The target is a GNAT family N-acetyltransferase from Kurthia: MKISQLTTESVEQAARLLNEYRVTFHQPTDLPLARWFVKERLKQDESIVFLAWLGEEAVGFVQLYPIFSTISLKRAYILNDLYVAKEARKYGAATQLIEACYTYAKAHNARFVALETGTENDNAQKLYEKMGFIEETDVMHLIKYFDEHESPSPNVVIKT

The starting design is a 63-residue minibinder: QEREVRARARVVLRRGGRATILFELYNERDEYFGDGTVETPDAELPSFDYLAAAAEVLARVLQ

Predicted starting complex, target first:
């Protein structure tokens, strides 16, 4: 299985996988928005994405979001998304994607790679433990949600 | 011959006093065939010319 970092030439494959990933979280399919999201993160250098390939087909991805450790004065990363298509799950794609994240983080002198996973996701928890992640038990995760307003979605018709 | 293209517009980003608008393009059979973005100052959103912007995106897609 081949692992490569996202480039402008692979945006379409990343967008398709991201769209599939969102559907597993019960989101509607929205390839145009997924494509814009991937393009924008790449354009602004706001994420690092690795793709897993089975032959010429992109079959999985991982996305890191940069953060910083103020205490250590170093870069760090959140492994925010990890997805492998069903047909590729028996080829070790998730492990190789995580290893690519470690290689990247080490090359950038990062303090850590951190993630959050569901408390009922036993398979993911076992994988992360095997990959060297350690559970933090002495912290609380607190979140403040802000209100969202539904934006208008006008349609226009162009006659050609 | 006249053809119709439907464009759906969404504001996807507001940053630095500017807005990014994503256009999705659909043919007469309501099949998606392309997309693109246009940026405009936030202050100009209430009077934004969605038809002109959609036409610009269409031109880019058909190149």
């Amino acid at each position: 299985m081949k692992i490569s970092q996202l480039t402008t030439e692979s945006v379409e494959q990343a967008a398709r996988l991201l769209n599939e990933y969102r559907v597993t979280f019960h989101q509607p399919t929205d390839l145009p928005l997924a494509r814009w999201f991937v393009k924008e993160r790449l354009k602004q250098d706001e994420s690092i994405v690795f793709l897993a390939w089975l032959g010429e087909e992109a079959v999985g991805f991982v996305q890191l979001y940069p953060i910083f450790s103020t205490i250590s004065l170093k870069r760090a990363y959140i492994l925010n998304d990890l997805y492998v298509a069903k047909e590729a799950r028996k080829y070790g794609a998730a492990t190789q994607l995580i290893e690519a994240c470690y290689t990247y983080a080490k090359a950038h002198n990062a303090r850590f790679v951190a993630l959050e996973t569901g408390t009922e996701n036993d398979n993911a928890q076992k994988l992360y433990e095997k990959m060297g992640f350690i559970e933090e038990t002495d912290v609380m995760h607190l979140i403040k949600y802000f209100d969202e307003h539904e934006s208008p979605s006008p349609n226009v018709v162009i006659k050609t | 011959q006249e053809r119709e293209v439907r464009a759906r517009a969404r504001v996807v980003l507001r940053r630095g006093g500017r807005a990014t608008i994503l256009f999705e393009l659909y043919n007469e059979r309501d099949e998606y065939f392309g997309d693109g973005t246009v940026e405009t100052p936030d202050a100009e959103l209430p009077s934004f010319d969605y038809l002109a912007a959609a036409a610009e995106v269409l031109a880019r897609v058909l190149q």

The site has two parts. The target's C-terminal tail, Ser153 to Thr160, pairs backbone to backbone with the binder's first strand, while the binder's helix covers target Ile158. A mostly helical patch, including target Asp30, Pro32, Leu33, Arg35, Trp36 and Glu40, meets side chains from the binder's sheet.

Nothing here is measured: all structures and effects on binding are a model's predictions. Each mutant is made from, and compared with, the best design so far. Residues belong to the binder unless assigned to the target.

L13D/A55E is predicted to stabilize the complex. On the helix, Ala55 hardly reaches target Ile158, whereas the longer Glu55 packs against it. On the first strand, Asp13 keeps leucine's contact with target Trp36 but puts a negative charge near target Glu40. The added packing is the likelier benefit, though neither change is tested alone. Both carry forward.

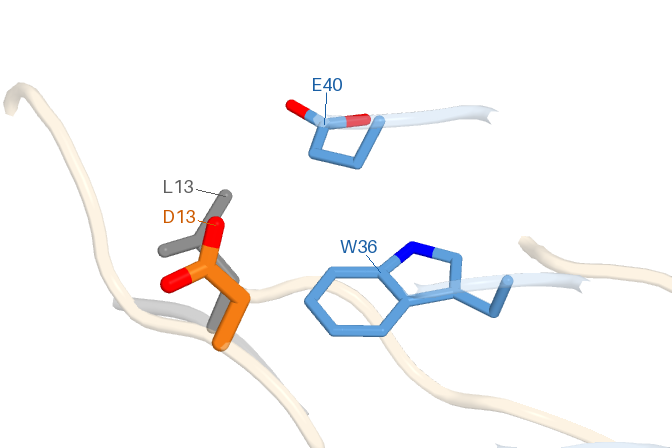
L13D beside target Trp36 and Glu40, with the old side chain gray, the new one orange and target residues blue. Only one of the repeated predictions is pictured each time, with dashes for its possible hydrogen bonds; the discussion ignores those that don't recur across predictions.

V5W/R6H/A7W/D35L is computed to be strongly unfavorable. The model cannot place this binder reliably, so its contacts are unknown. Val5 and Ala7 pair with the target's tail, Arg6 hydrogen-bonds to target Asn155, and Asp35, on the third strand, forms a salt bridge with target Arg35. Tryptophans may crowd the paired strands, and leucine cannot supply that bridge.

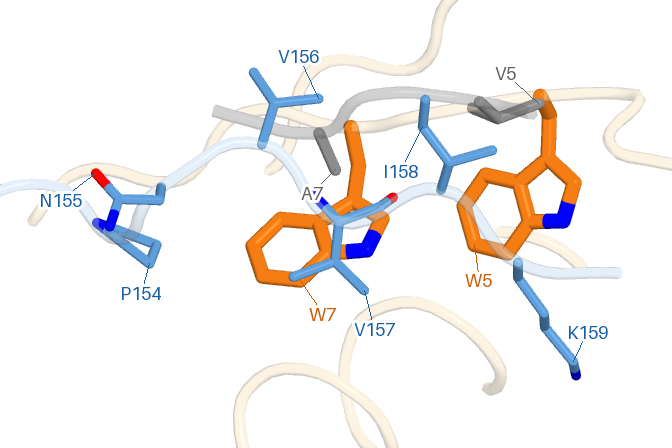
A7W and V5W along target Pro154 to Lys159.

With E39Y/E55F, predicted affinity falls. On the third strand, Tyr39 hydrogen-bonds to target Lys43, which Glu39 only grazes, and Phe55 still packs against target Ile158. Elsewhere, however, Arg6 loses target Asn155 and Ala9 loses its hydrogen bond to target Ser153. Losses along the tail may outweigh the gains.

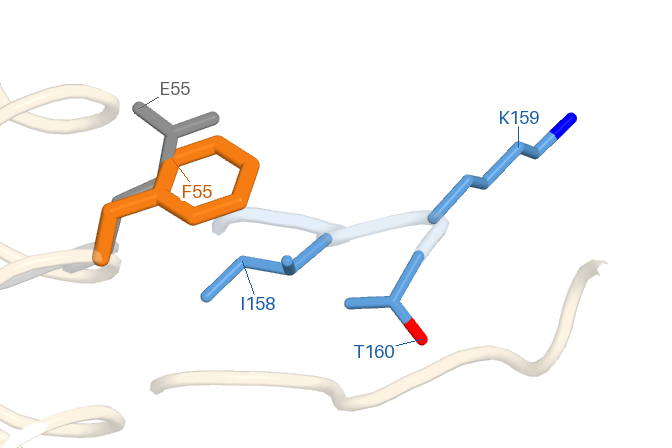
E55F with target Ile158, Lys159 and Thr160.

E2R/E24K/L58E is expected to be a much weaker binder, and its bound position is uncertain. Glu2 is marginal to the interface. On the second strand, lysine in place of Glu24 could relieve repulsion from target Asp30, but Glu58 puts a charge where leucine covers the hydrophobic target Ile158. A reasonable change can be masked by its companions.

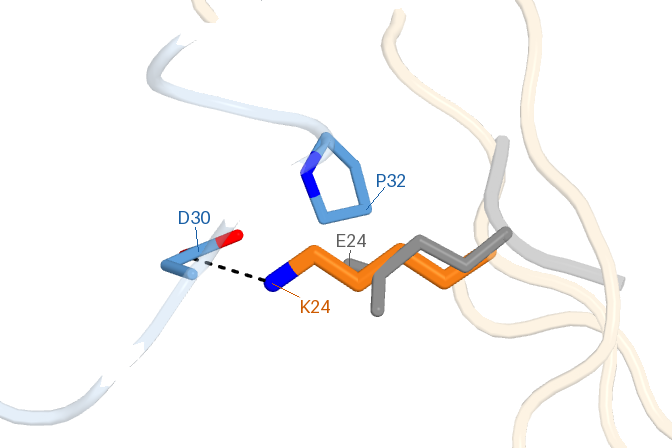
E24K near target Asp30 and Pro32.

V12E/A54V is predicted to destabilize the complex greatly, and no dependable structure emerges. Val12 rests on target Leu33 and Trp36, where a carboxylate would probably pay a price for shedding water. Ala54 already touches target Ile158, so a branched valine may not fit.

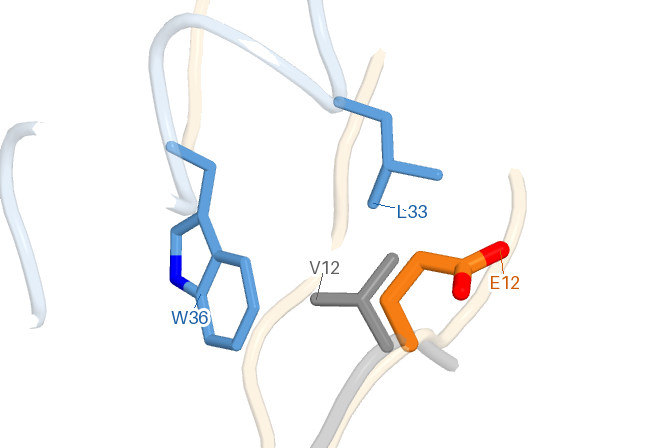
V12E with target Leu33 and Trp36.

For R3M/R10H, predicted binding is sharply reduced. Met3 preserves the hydrogen bonds to target Thr160, since these use the binder's backbone. His10 gives up arginine's salt bridge with target Asp30 and only brushes target Ser153. That loss is the more plausible cause, even though Arg8 takes up a bridge to the same aspartate.

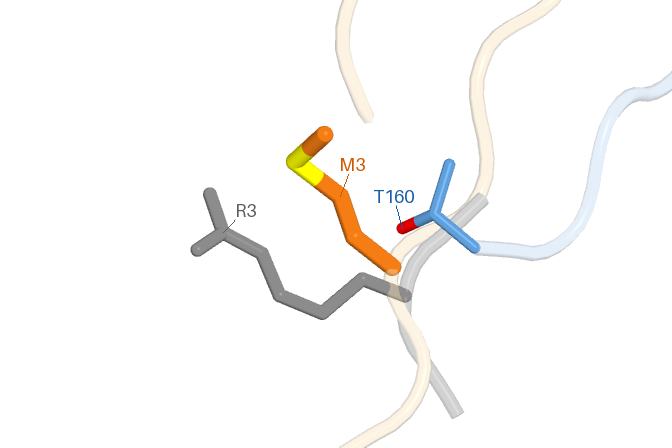
R3M beside target Thr160.

A7T/D35S is computed to be unfavorable. Thr7 keeps the backbone pairing with target Val156 and adds a hydrogen bond there, but Val5 stops packing against target Ile158 and Arg6 leaves target Asn155. The short, neutral Ser35 loses the salt bridge with target Arg35 and most contact with target Pro32. The new bond apparently cannot repay these losses.

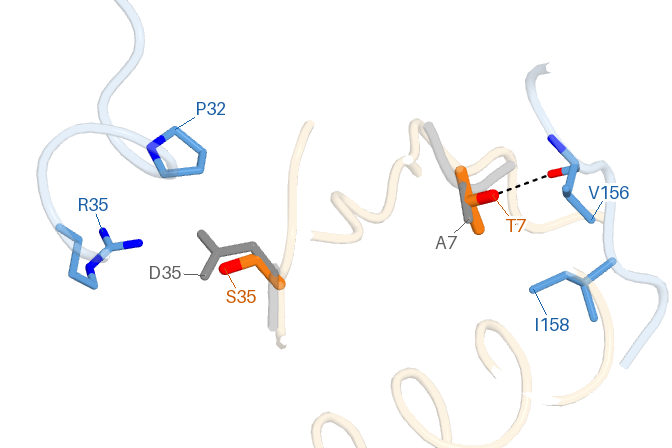
A7T and D35S with target Pro32, Arg35, Val156 and Ile158.

R10G/L58F is expected to be a weaker binder. Phe58 retains the contact with target Ile158 and also reaches target Thr160. Gly10, having no side chain, forfeits the bridge to target Asp30 and may loosen the strand. Again the contacts suggest that Arg10 matters.

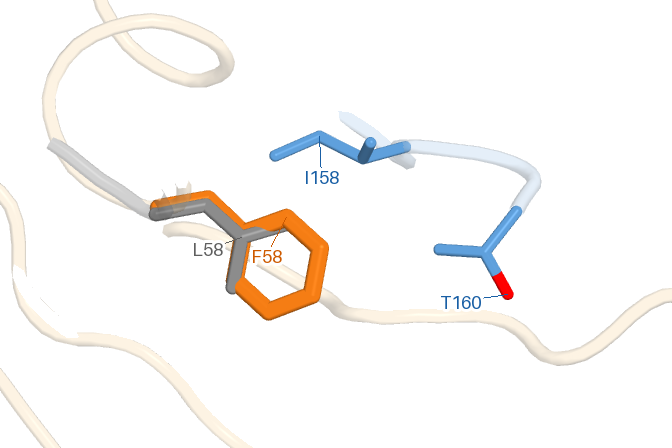
L58F with target Ile158 and Thr160.

With Q1S/R8N/E24T, predicted affinity rises. Thr24 packs against target Pro32 as glutamate does, without bringing a like charge near target Asp30. Asn8 keeps a hydrogen bond to target Ser153 and adds one to its backbone, while position 1 makes no lasting contact in either form. Less repulsion and better hydrogen bonding may both contribute. This becomes the best design so far.

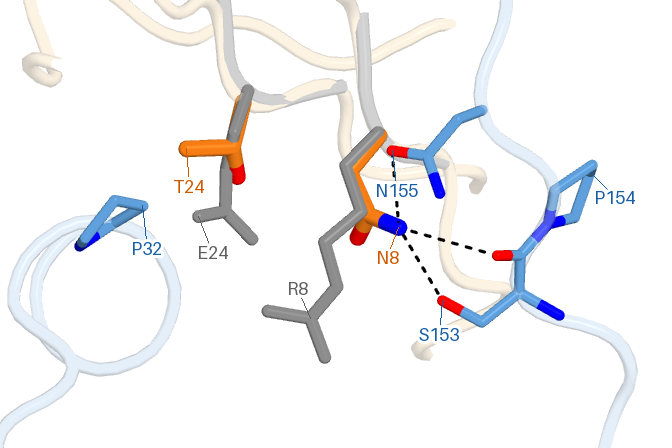
R8N and E24T with target Pro32 and Ser153 to Asn155.

A7W/V12Y/Y50I is computed to be highly unfavorable, with no reliable placement on the target. Large aromatic rings replace Ala7, at the tail, and Val12, against target Leu33 and Trp36, while the helix loses the tyrosine that lies against target Pro154 in the starting design. Crowding is plausible but remains a guess.

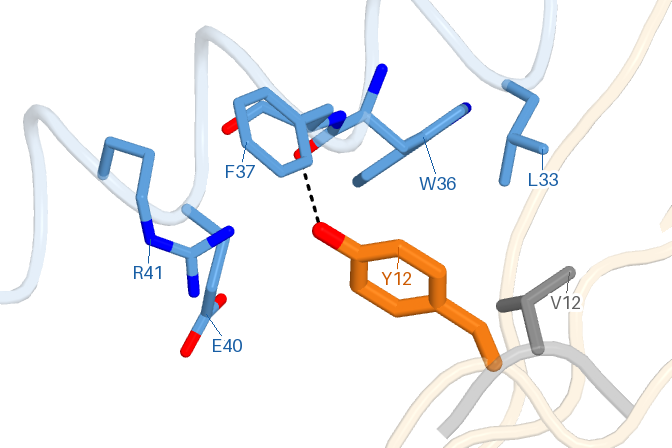
V12Y among target Leu33, Trp36, Phe37, Glu40 and Arg41.

N8D/V12I is predicted to destabilize the complex. Asp8 trades the hydrogen bonds with target Ser153 for one with target Asn155, and its neighbors Arg6 and Ala9 lose bonds to the tail. Ile12 touches the same residues as valine. The disturbed polar network may be responsible, although isoleucine's extra bulk cannot be excluded.

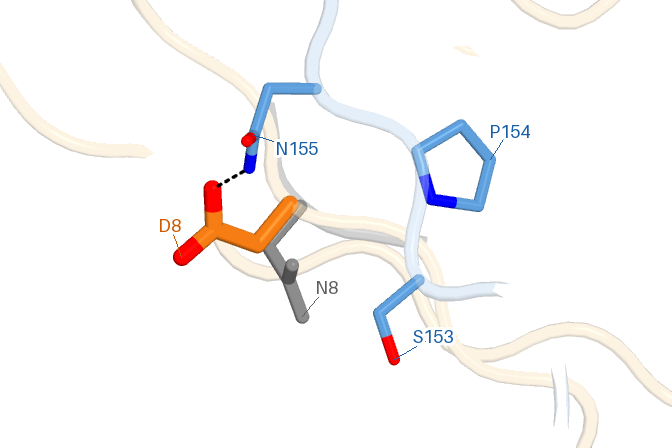
N8D with target Ser153, Pro154 and Asn155.

A9P/R15Y/I21V/F33E is expected to be a stronger binder. Pro9 still packs against target Pro154 but loses alanine's backbone hydrogen bonds, as proline has no amide hydrogen. Tyr15 abandons arginine's salt bridges with target Glu40 and Glu46, along with its repulsion from target Arg41. Positions 21 and 33 stay off the interface. Elsewhere, Glu39 gains a bridge to target Lys43, though it also nears target Glu40, and Leu51 meets target Val156. These mixed contacts do not clearly explain the gain. All four changes carry forward.

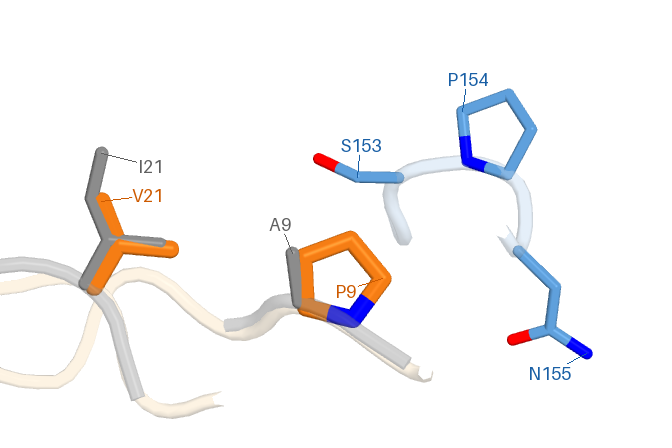
A9P and I21V, shown with target Ser153, Pro154 and Asn155.

For E2D/N8G/R10H/T24L, predicted affinity falls steeply, and the bound arrangement is unresolved. Position 2 is peripheral, but the other changes replace residues that engage target Asn155, Asp30 and Pro32, respectively. Losing the Arg10 salt bridge fits the earlier pattern, and a flexible Gly8 or larger Leu24 could add to the cost.

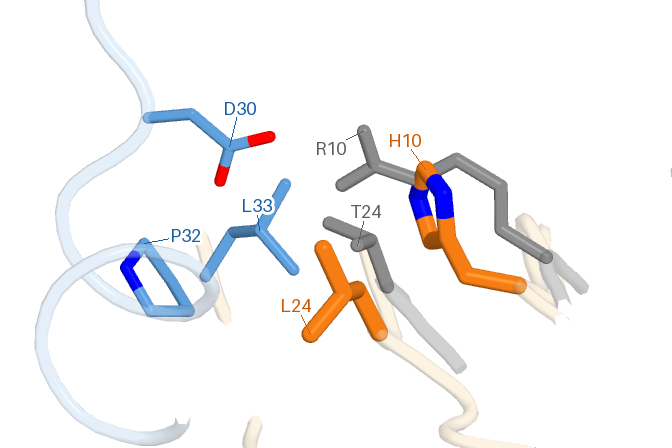
T24L and R10H near target Asp30, Pro32 and Leu33.

With E4L/V12L/D35Q/A54G, predicted binding is greatly reduced. Leu4 and Leu12 keep the old packing partners. Gln35 exchanges the salt bridge to target Arg35 for hydrogen bonds, and Gly54 largely loses alanine's packing against target Val156 and Ile158. Thr20 and Thr37 also come away from target Trp36, so both parts of the interface seem to loosen.

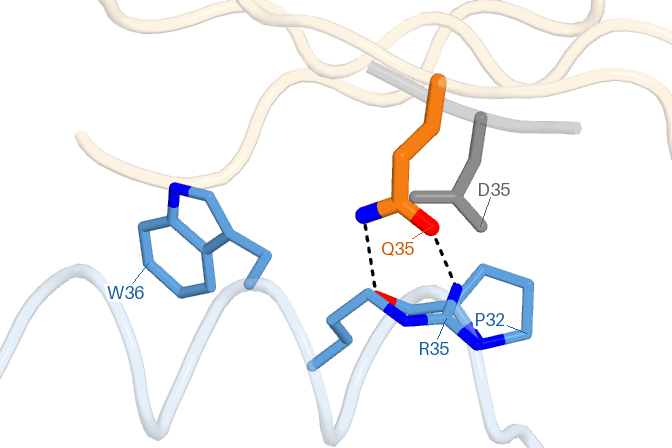
D35Q with target Pro32, Arg35 and Trp36.

S1D/N8R/P9A/D35E leaves predicted binding essentially unchanged. Ala9 restores backbone hydrogen bonds to target Ser153 and Pro154. However, Asp1 loses most of the contact that Ser1 now makes with the end of the tail, and Arg8 drops the bond to target Asn155. Glu35 preserves the bridge to target Arg35. Gains and losses may cancel, and the changes are not kept.

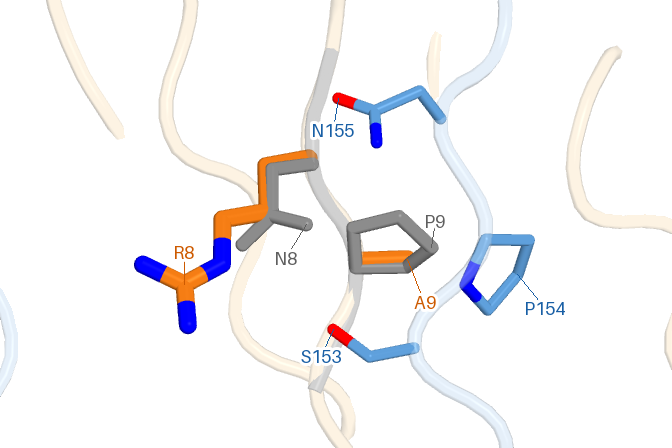
P9A and N8R beside target Ser153, Pro154 and Asn155.

P9G/D13E/Y15R/L62E is computed to be roughly neutral. Gly9 regains the backbone hydrogen bonds but loses packing against target Pro154. Glu13 stays on target Trp36 and bridges to target Arg41, and Arg15 engages target Gln44 and Glu46, yet each also sits near a like charge. Position 62 remains off the interface. The extra polar contacts bring no clear benefit, and the best design so far stands.

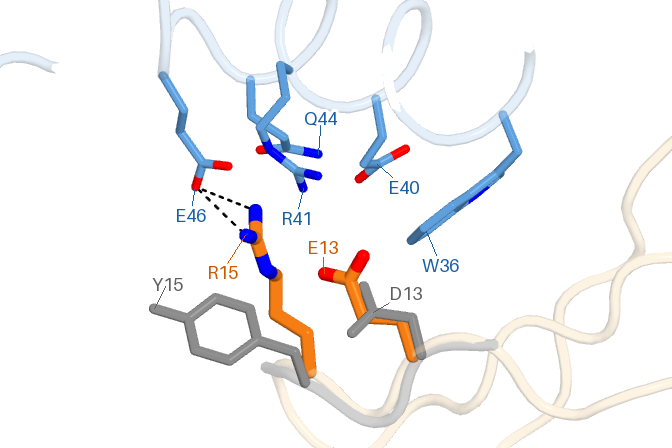
D13E and Y15R with target Trp36, Glu40, Arg41, Gln44 and Glu46.

The best design overall carries Q1S/R8N/A9P/L13D/R15Y/I21V/E24T/F33E/A55E. It is expected to be a much stronger binder than the start, and its interface is modelled with confidence.

Its sequence is: SEREVRANPRVVDRYGGRATVLFTLYNERDEYEGDGTVETPDAELPSFDYLAAAEEVLARVLQ

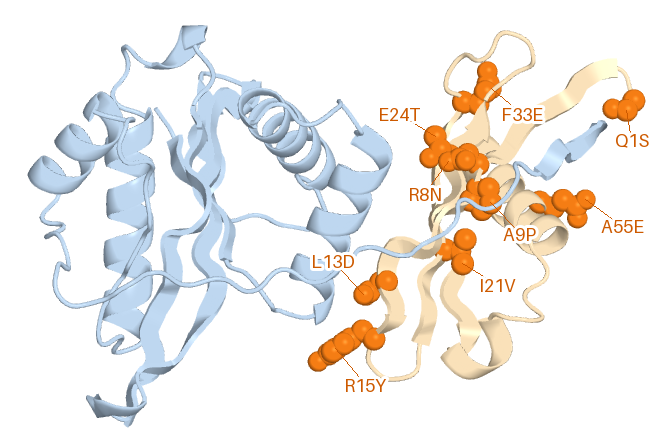
The final complex, with the target pale blue, the binder pale orange and side chains that differ from the start as orange spheres.

What does this target want? Because every mutant combines changes, preferences at single positions are inferences. At the tail, the predictions favor a strand whose residues 3, 5 and 7 pair with target Thr160, Ile158 and Val156, with compact Val5 and Ala7 and a neutral hydrogen-bonding Asn8. Position 9 appears to accept proline, alanine or glycine. On the helix, they favor covering target Val156 and Ile158 with Leu51, a small Ala54, the long side chain of Glu55 and an aliphatic Leu58.

At the helical patch, the predictions favor Arg10 opposite target Asp30, an acid at 35 opposite target Arg35, Val12 against target Leu33 and Trp36, and a small, uncharged Thr24 on target Pro32. Salt bridges from position 15 seem dispensable. The predictions argue against bulky aromatics at 5 and 7, anything larger or charged at 12, replacing Ala54 or Leu58, and removing the charge at 10 or 35.